# Mutating a minibinder against a RelE/ParE family toxin

The binder covered a surface where two helices and the N-terminal strand of the target came together, forming a hydrophobic patch with charged residues around its rim. The target was a type II toxin-antitoxin system RelE/ParE family toxin from Sphingomonadaceae, and the binder was a 70-residue miniprotein. All structures were modelled, and effects on binding were predicted by scoring them rather than measured.

Target sequence: MIALRFRKEAEADLRDVVSYYRDVAPEVLPRILDDIHHALRRLQDYPQLGAAVEGRSFRRIVTLRYHFKIAYLIEEPFLTVLGIFRYQDRES

Starting binder: QKSIEDLPGNSKNYLQFLANVIVYLEENGLDFEKGMEIFRRIIAERVEAGEKDIDLDSFMKEFKEEVAKQ

In the starting model, the binder's first helix laid Y14, L15, L18, A19 and I22 across a patch that included target F6, L14, V18, L33 and I36. Its second helix set F32, M36 and R40 against target E11, A12 and R15. Each round mutated the template, meaning the best binder so far.

## The first helix and its flanks

Round 1 combined I22→E with M36→H and came out far behind in the prediction. Binder I22 had rested on target L14, R15 and V18, and binder M36 on target E11. Both mutations put polar groups where hydrophobic ones had been, but the variant had no reliable pose to show which mattered.

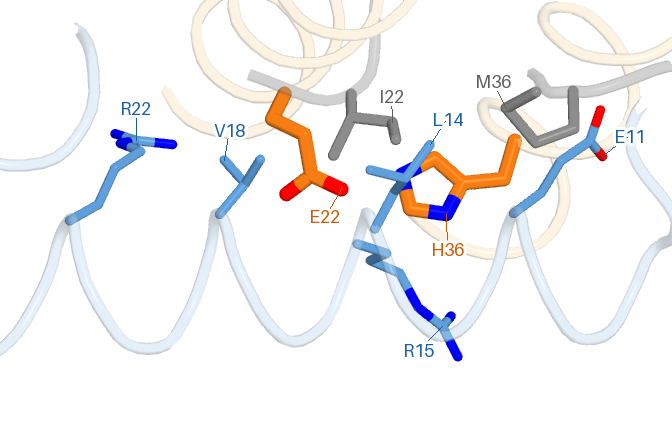
I22→E and M36→H near target E11, L14, R15 and V18, with old side chains gray, new ones orange and target residues blue. In every panel, a dashed line is a polar contact in that particular model; the text counts only contacts that most of the models share.

In round 2, I22→L with R40→L was far inferior by the score. Leucine kept position 22 hydrophobic but changed its branching. On the second helix, it removed the charge that had formed a salt bridge with target E11, albeit near the like charge of target K8. The complex could not be modelled confidently, and either change may have been responsible.

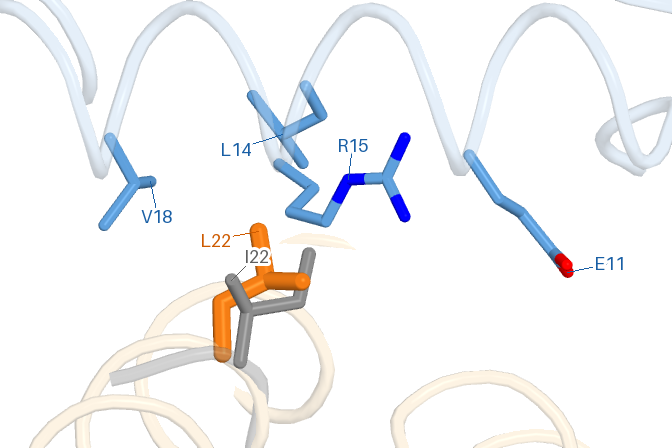
I22→L laid onto the template's pose, beside target E11, L14, R15 and V18.

Round 3 tried N10→M, in the loop before the first helix, and came out ahead in the prediction. The asparagine had touched target A3, whereas the methionine made no lasting contact with the target, so the contacts did not explain the gain. M10 entered the template.

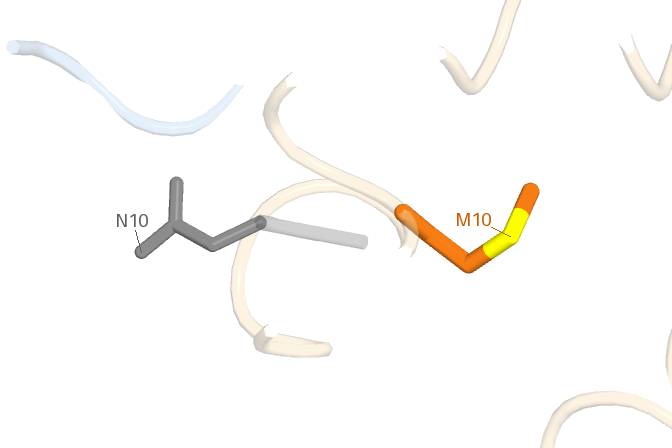
N10→M, with the old binder laid onto the new pose.

## The helix face over target L14

Round 4 paired I22→E with D53→N and was far inferior by the score. Binder D53 lay in a loop without steady target contact, which made the loss of hydrophobic packing by binder I22 the likelier cause, although no dependable pose emerged.

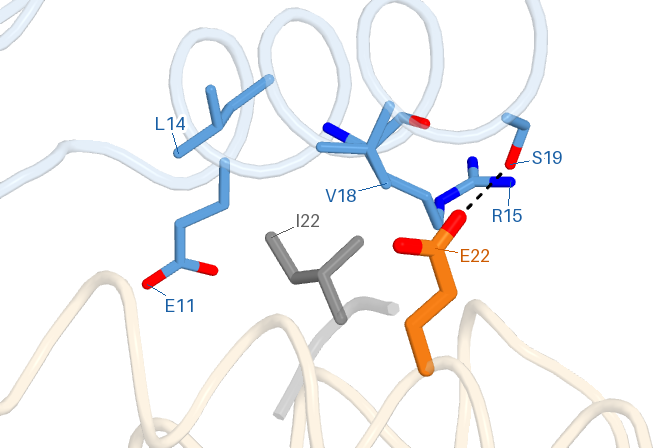
I22→E near target L14, R15, V18 and S19.

Round 5 made I22→E alone and fell far behind in the prediction. On this template, that mutation was enough to leave the binder's placement uncertain. A carboxylate is costly to strip of water, which may have counted against it beside target L14 and V18.

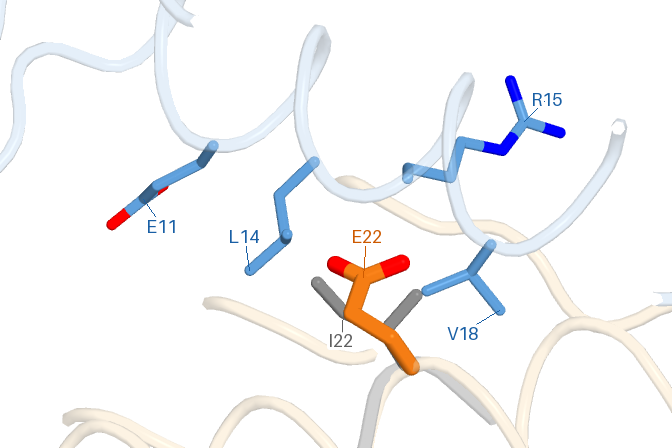
I22→E laid onto the template's pose, beside target E11, L14, R15 and V18.

M10→G with I22→E, in round 6, was also far inferior by the score. Glycine probably loosened the loop at a position that had no steady contact, and it did not rescue the glutamate: the pose remained unresolved.

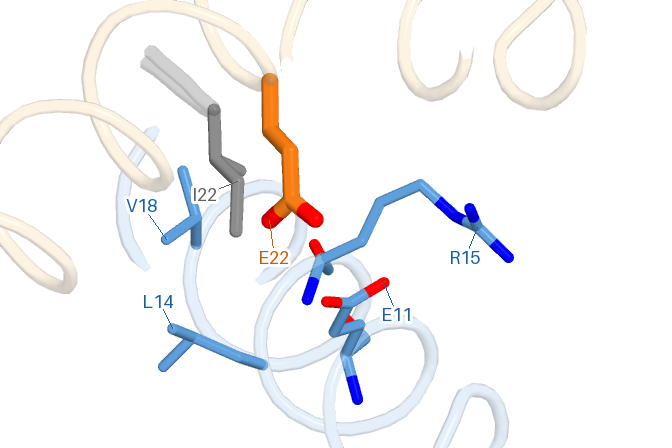
I22→E with target E11, L14, R15 and V18.

Round 7 joined L15→F to I22→E and came out far ahead in the prediction. In the template, binder L15 had touched target I36, H37 and L40. The phenylalanine kept those neighbours and also reached target F6, L14 and L33, spanning the hydrophobic patch. Binder E22 lay against target L14 and hydrogen-bonded to the backbone of target R15. Elsewhere, binder E26 settled onto target V18 and S19, while binder K12 approached the like charge of target R41.

Only F15 separated this variant from that of round 5, so the ring accounted for the reversal, plausibly by anchoring the helix well enough to accommodate the glutamate. Whether E22 was itself preferable to isoleucine alongside F15 went untested. Both mutations were carried forward.

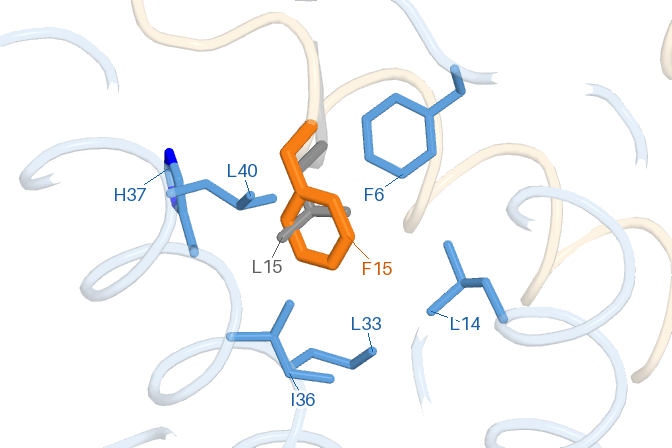
L15→F among target F6, L14, L33, I36, H37 and L40.

## The two ends of the first helix

In round 8, M10→A with K52→E proved superior by the score. Unlike the methionine, binder A10 nestled against target F78. Binder S11 gained a backbone-to-backbone hydrogen bond with target L4, and binder Y14 met target R5. Binder K12 gained a backbone hydrogen bond to target Q44, and its charge no longer sat close to target R41.

Loop position 52 had no steady contact before or after. A smaller residue at 10 may have let its loop lie closer to the target's strand, but an effect of the charge reversal at 52 could not be excluded. The template took both mutations.

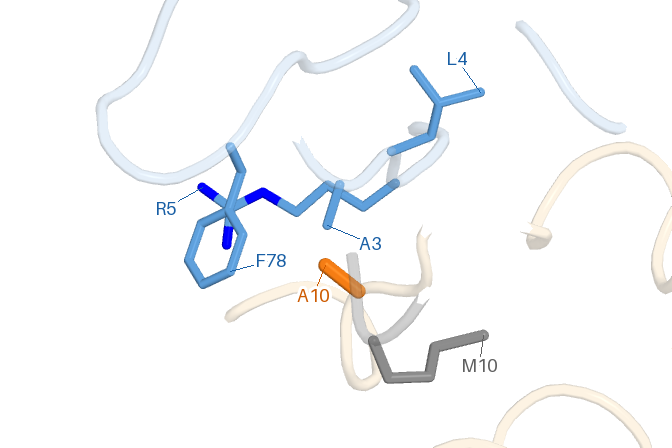
M10→A near target A3, L4, R5 and F78, with the old binder laid onto the new pose.

Round 9 tested A10→M with E26→W and landed far behind in the prediction. Binder E26 had packed against target V18, S19 and R22, with a hydrogen bond to the serine and a salt bridge to the arginine. Tryptophan could not supply that charge, and methionine restored bulk where alanine had met target F78. No trustworthy pose was found, and the two effects could not be separated.

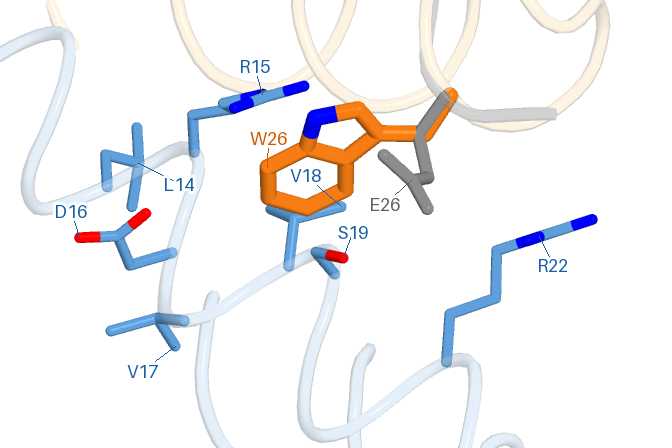
E26→W laid onto the template's pose, near target R15, V18, S19 and R22.

The single loop mutation K12→S, in round 10, was inferior by the score. Lysine had lain against target M1 and A3 and made backbone hydrogen bonds to target R41 and Q44. Serine kept only the bond to Q44. Binder Q16 also lost touch with target H37, as did binder F32 with target A12. The long lysine side chain thus seemed to provide packing that helped seat the binder.

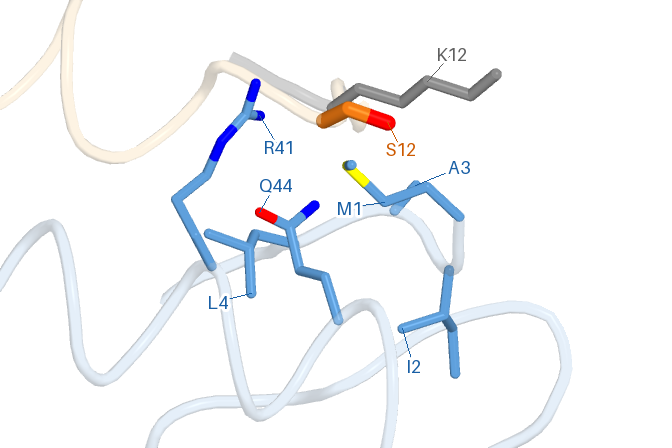
K12→S near target M1, A3, R41 and Q44.

## The rim around target R15

Round 11 brought E22→D together with E26→L and came out far behind in the prediction, with no settled pose. Aspartate kept the charge at 22 but may have been too short to reach the backbone of target R15. Leucine at 26 could form neither the hydrogen bond to target S19 nor the salt bridge to target R22.

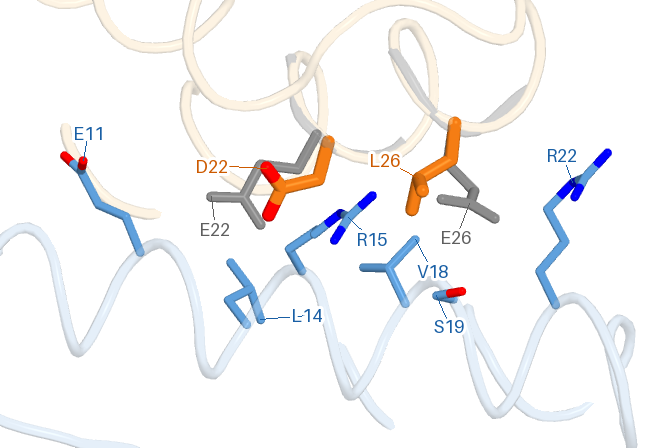
E22→D and E26→L laid onto the template's pose, near target L14, R15, S19 and R22.

With E22→Q and F32→R, round 12 was far inferior by the score. Glutamine preserved the glutamate's contacts and added a hydrogen bond to the backbone of target E11. On the second helix, binder F32 had covered target A12 and R15. Arginine lost the contact with A12 and, while still touching target R15, brought a like charge beside it. Repulsion was therefore the more plausible cause, though neither mutation was tried alone.

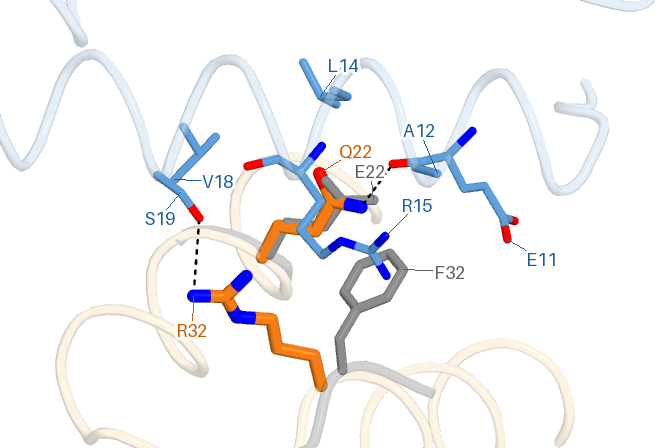
E22→Q and F32→R near target E11, A12, L14 and R15.

Round 13, E22→V with M36→K, came out behind in the prediction. Valine packed against target L14, R15 and V18 but gave up the backbone hydrogen bond. Lysine kept the methionine's contact with target E11 and added a salt bridge to it. Binder E26 gained a salt bridge with target R15 while losing its hold on target S19, and binder K12 lost its backbone bond to target R41. The new ion pairs apparently did not make up for what was lost.

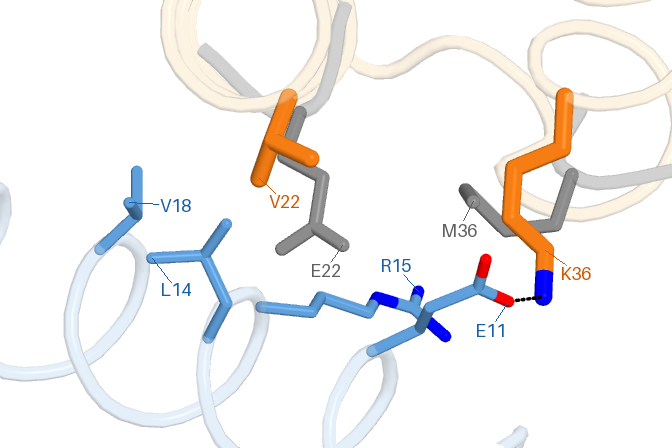
E22→V and M36→K near target E11, L14, R15 and V18.

## The binder loop and nearby helix contacts

N13→S and F32→L left round 14 far inferior by the score. In the loop, binder N13 had hydrogen-bonded to target R41, while the ring of binder F32 had lain on target A12 and R15. Both replacements were smaller and may have fallen short of these partners, but the model was too uncertain to tell.

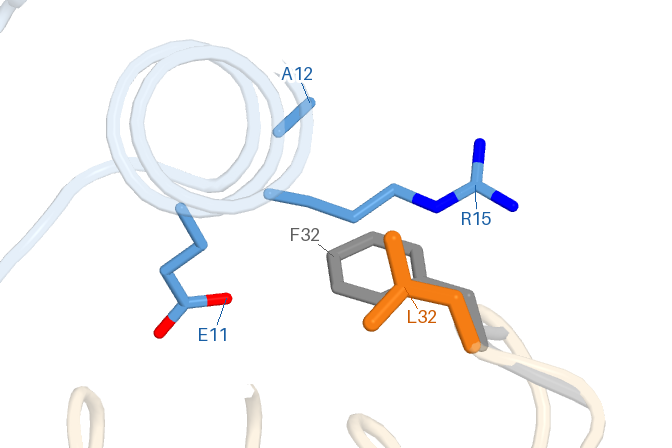
F32→L laid onto the template's pose, beside target E11, A12 and R15.

Round 15 introduced K12→M and A19→Y and trailed far behind in the prediction, without a credible pose. Methionine retained much of the length that lysine had laid against target M1 and A3, but not its charge. Binder A19, on the first helix, had only grazed target L14, and there may have been no room for a tyrosine.

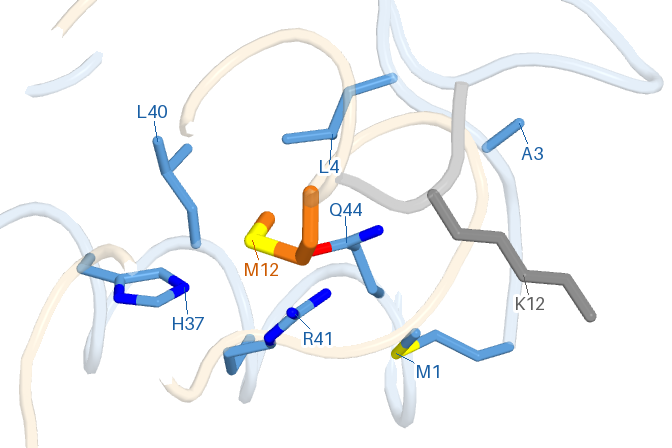
K12→M laid onto the template's pose, near target M1, A3, R41 and Q44.

In round 16, S11→A alone was far inferior by the score, and the binder could not be placed reliably. The serine had bonded to target L4 through its backbone, which alanine shares, so that contact did not explain the result. The hydroxyl may have helped hold the loop in shape.

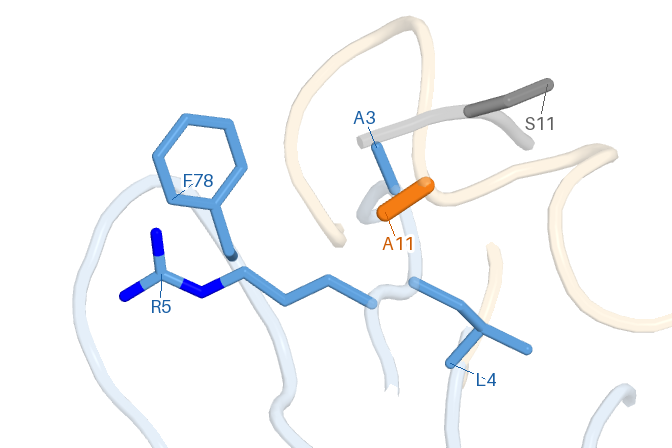
S11→A laid onto the template's pose, near target A3, L4, R5 and F78.

## The patch around target F6

Round 17 made F15→L and F32→L and came out far behind in the prediction. One ring had spanned the patch from target F6 to L40, and the other had covered target A12 and R15. With leucine at both, no convincing pose remained, suggesting that size and shape mattered beyond hydrophobicity, as in round 7.

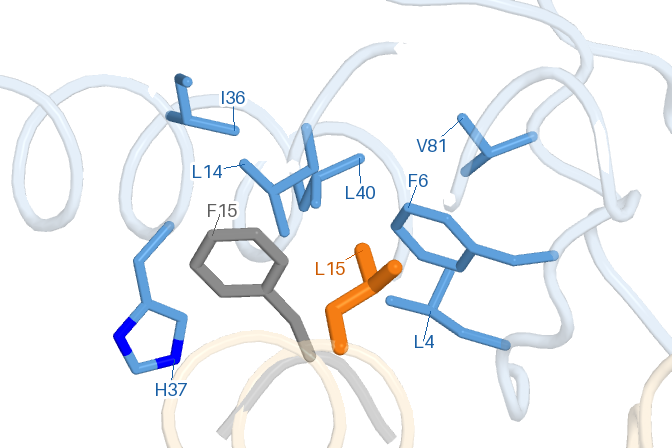
F15→L laid onto the template's pose, among target F6, L14, I36, H37 and L40.

F15→L with E22→W, in round 18, was far inferior by the score. The pair shrank the side chain in the hydrophobic patch and put a bulky ring where glutamate had bonded to the backbone of target R15. The pose was unresolved, giving no sign that a ring at 22 could stand in for one at 15.

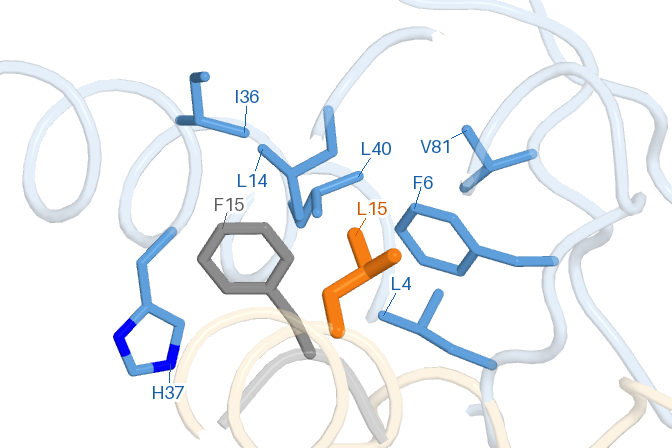
F15→L laid onto the template's pose, near target L4, F6, L14, I36 and L40.

Round 19 combined Y14→V with M36→N and fell far behind in the prediction. Binder Y14 had stretched along target L4, R5 and F6 and hydrogen-bonded to target E11, which binder M36 also touched. Valine lacked both ring and hydroxyl, and asparagine was shorter and more polar than methionine. Without a reliable pose, neither could be singled out.

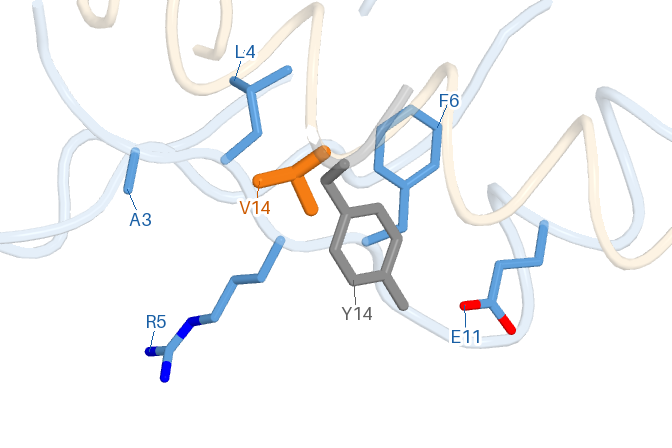
Y14→V laid onto the template's pose, near target L4, R5, F6 and E11.

## What the target surface favored

The best design was the template from round 8, far superior to the start by the score and with a confidently modelled interface. It differed from the start by N10→A, L15→F, I22→E and K52→E.

Final binder: QKSIEDLPGASKNYFQFLANVEVYLEENGLDFEKGMEIFRRIIAERVEAGEEDIDLDSFMKEFKEEVAKQ

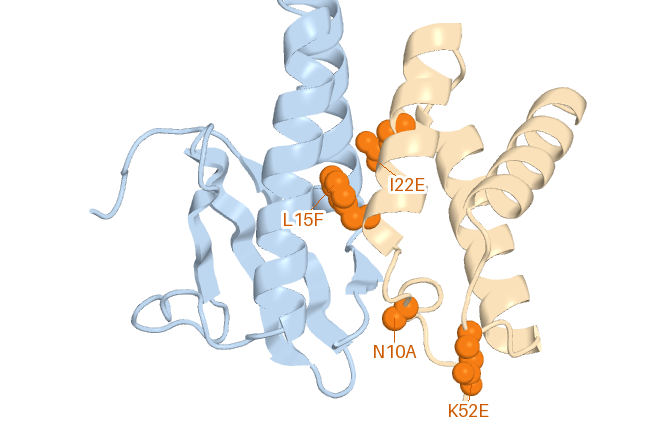
The final complex, with the target pale blue, the binder pale orange and side chains that differ from the start as orange spheres.

The predictions most clearly favored phenylalanine at binder position 15, filling the patch formed by target F6, L14, L33, I36, H37 and L40, with binder Y14 and L18 packed alongside. In the preceding loop, they favored serine over alanine at 11 and lysine over serine at 12. A small residue at 10 and a hydrogen-bonding asparagine at 13 were supported only by paired mutations.

At the rim, again mostly on paired evidence, the favored binder had E22 reaching the backbone of target R15, E26 pairing with target S19 and R22, F32 covering target A12 and R15, and M36 and R40 meeting target E11. Glutamate at 22 fared well only when F15 was present.

The predictions disfavored designs that shrank the aromatic residues at 14, 15 or 32, placed a positive charge at 32, put a bulky residue at 19 or made position 26 hydrophobic. Extra hydrogen bonds or salt bridges did not ensure better predicted binding when existing contacts were lost in exchange.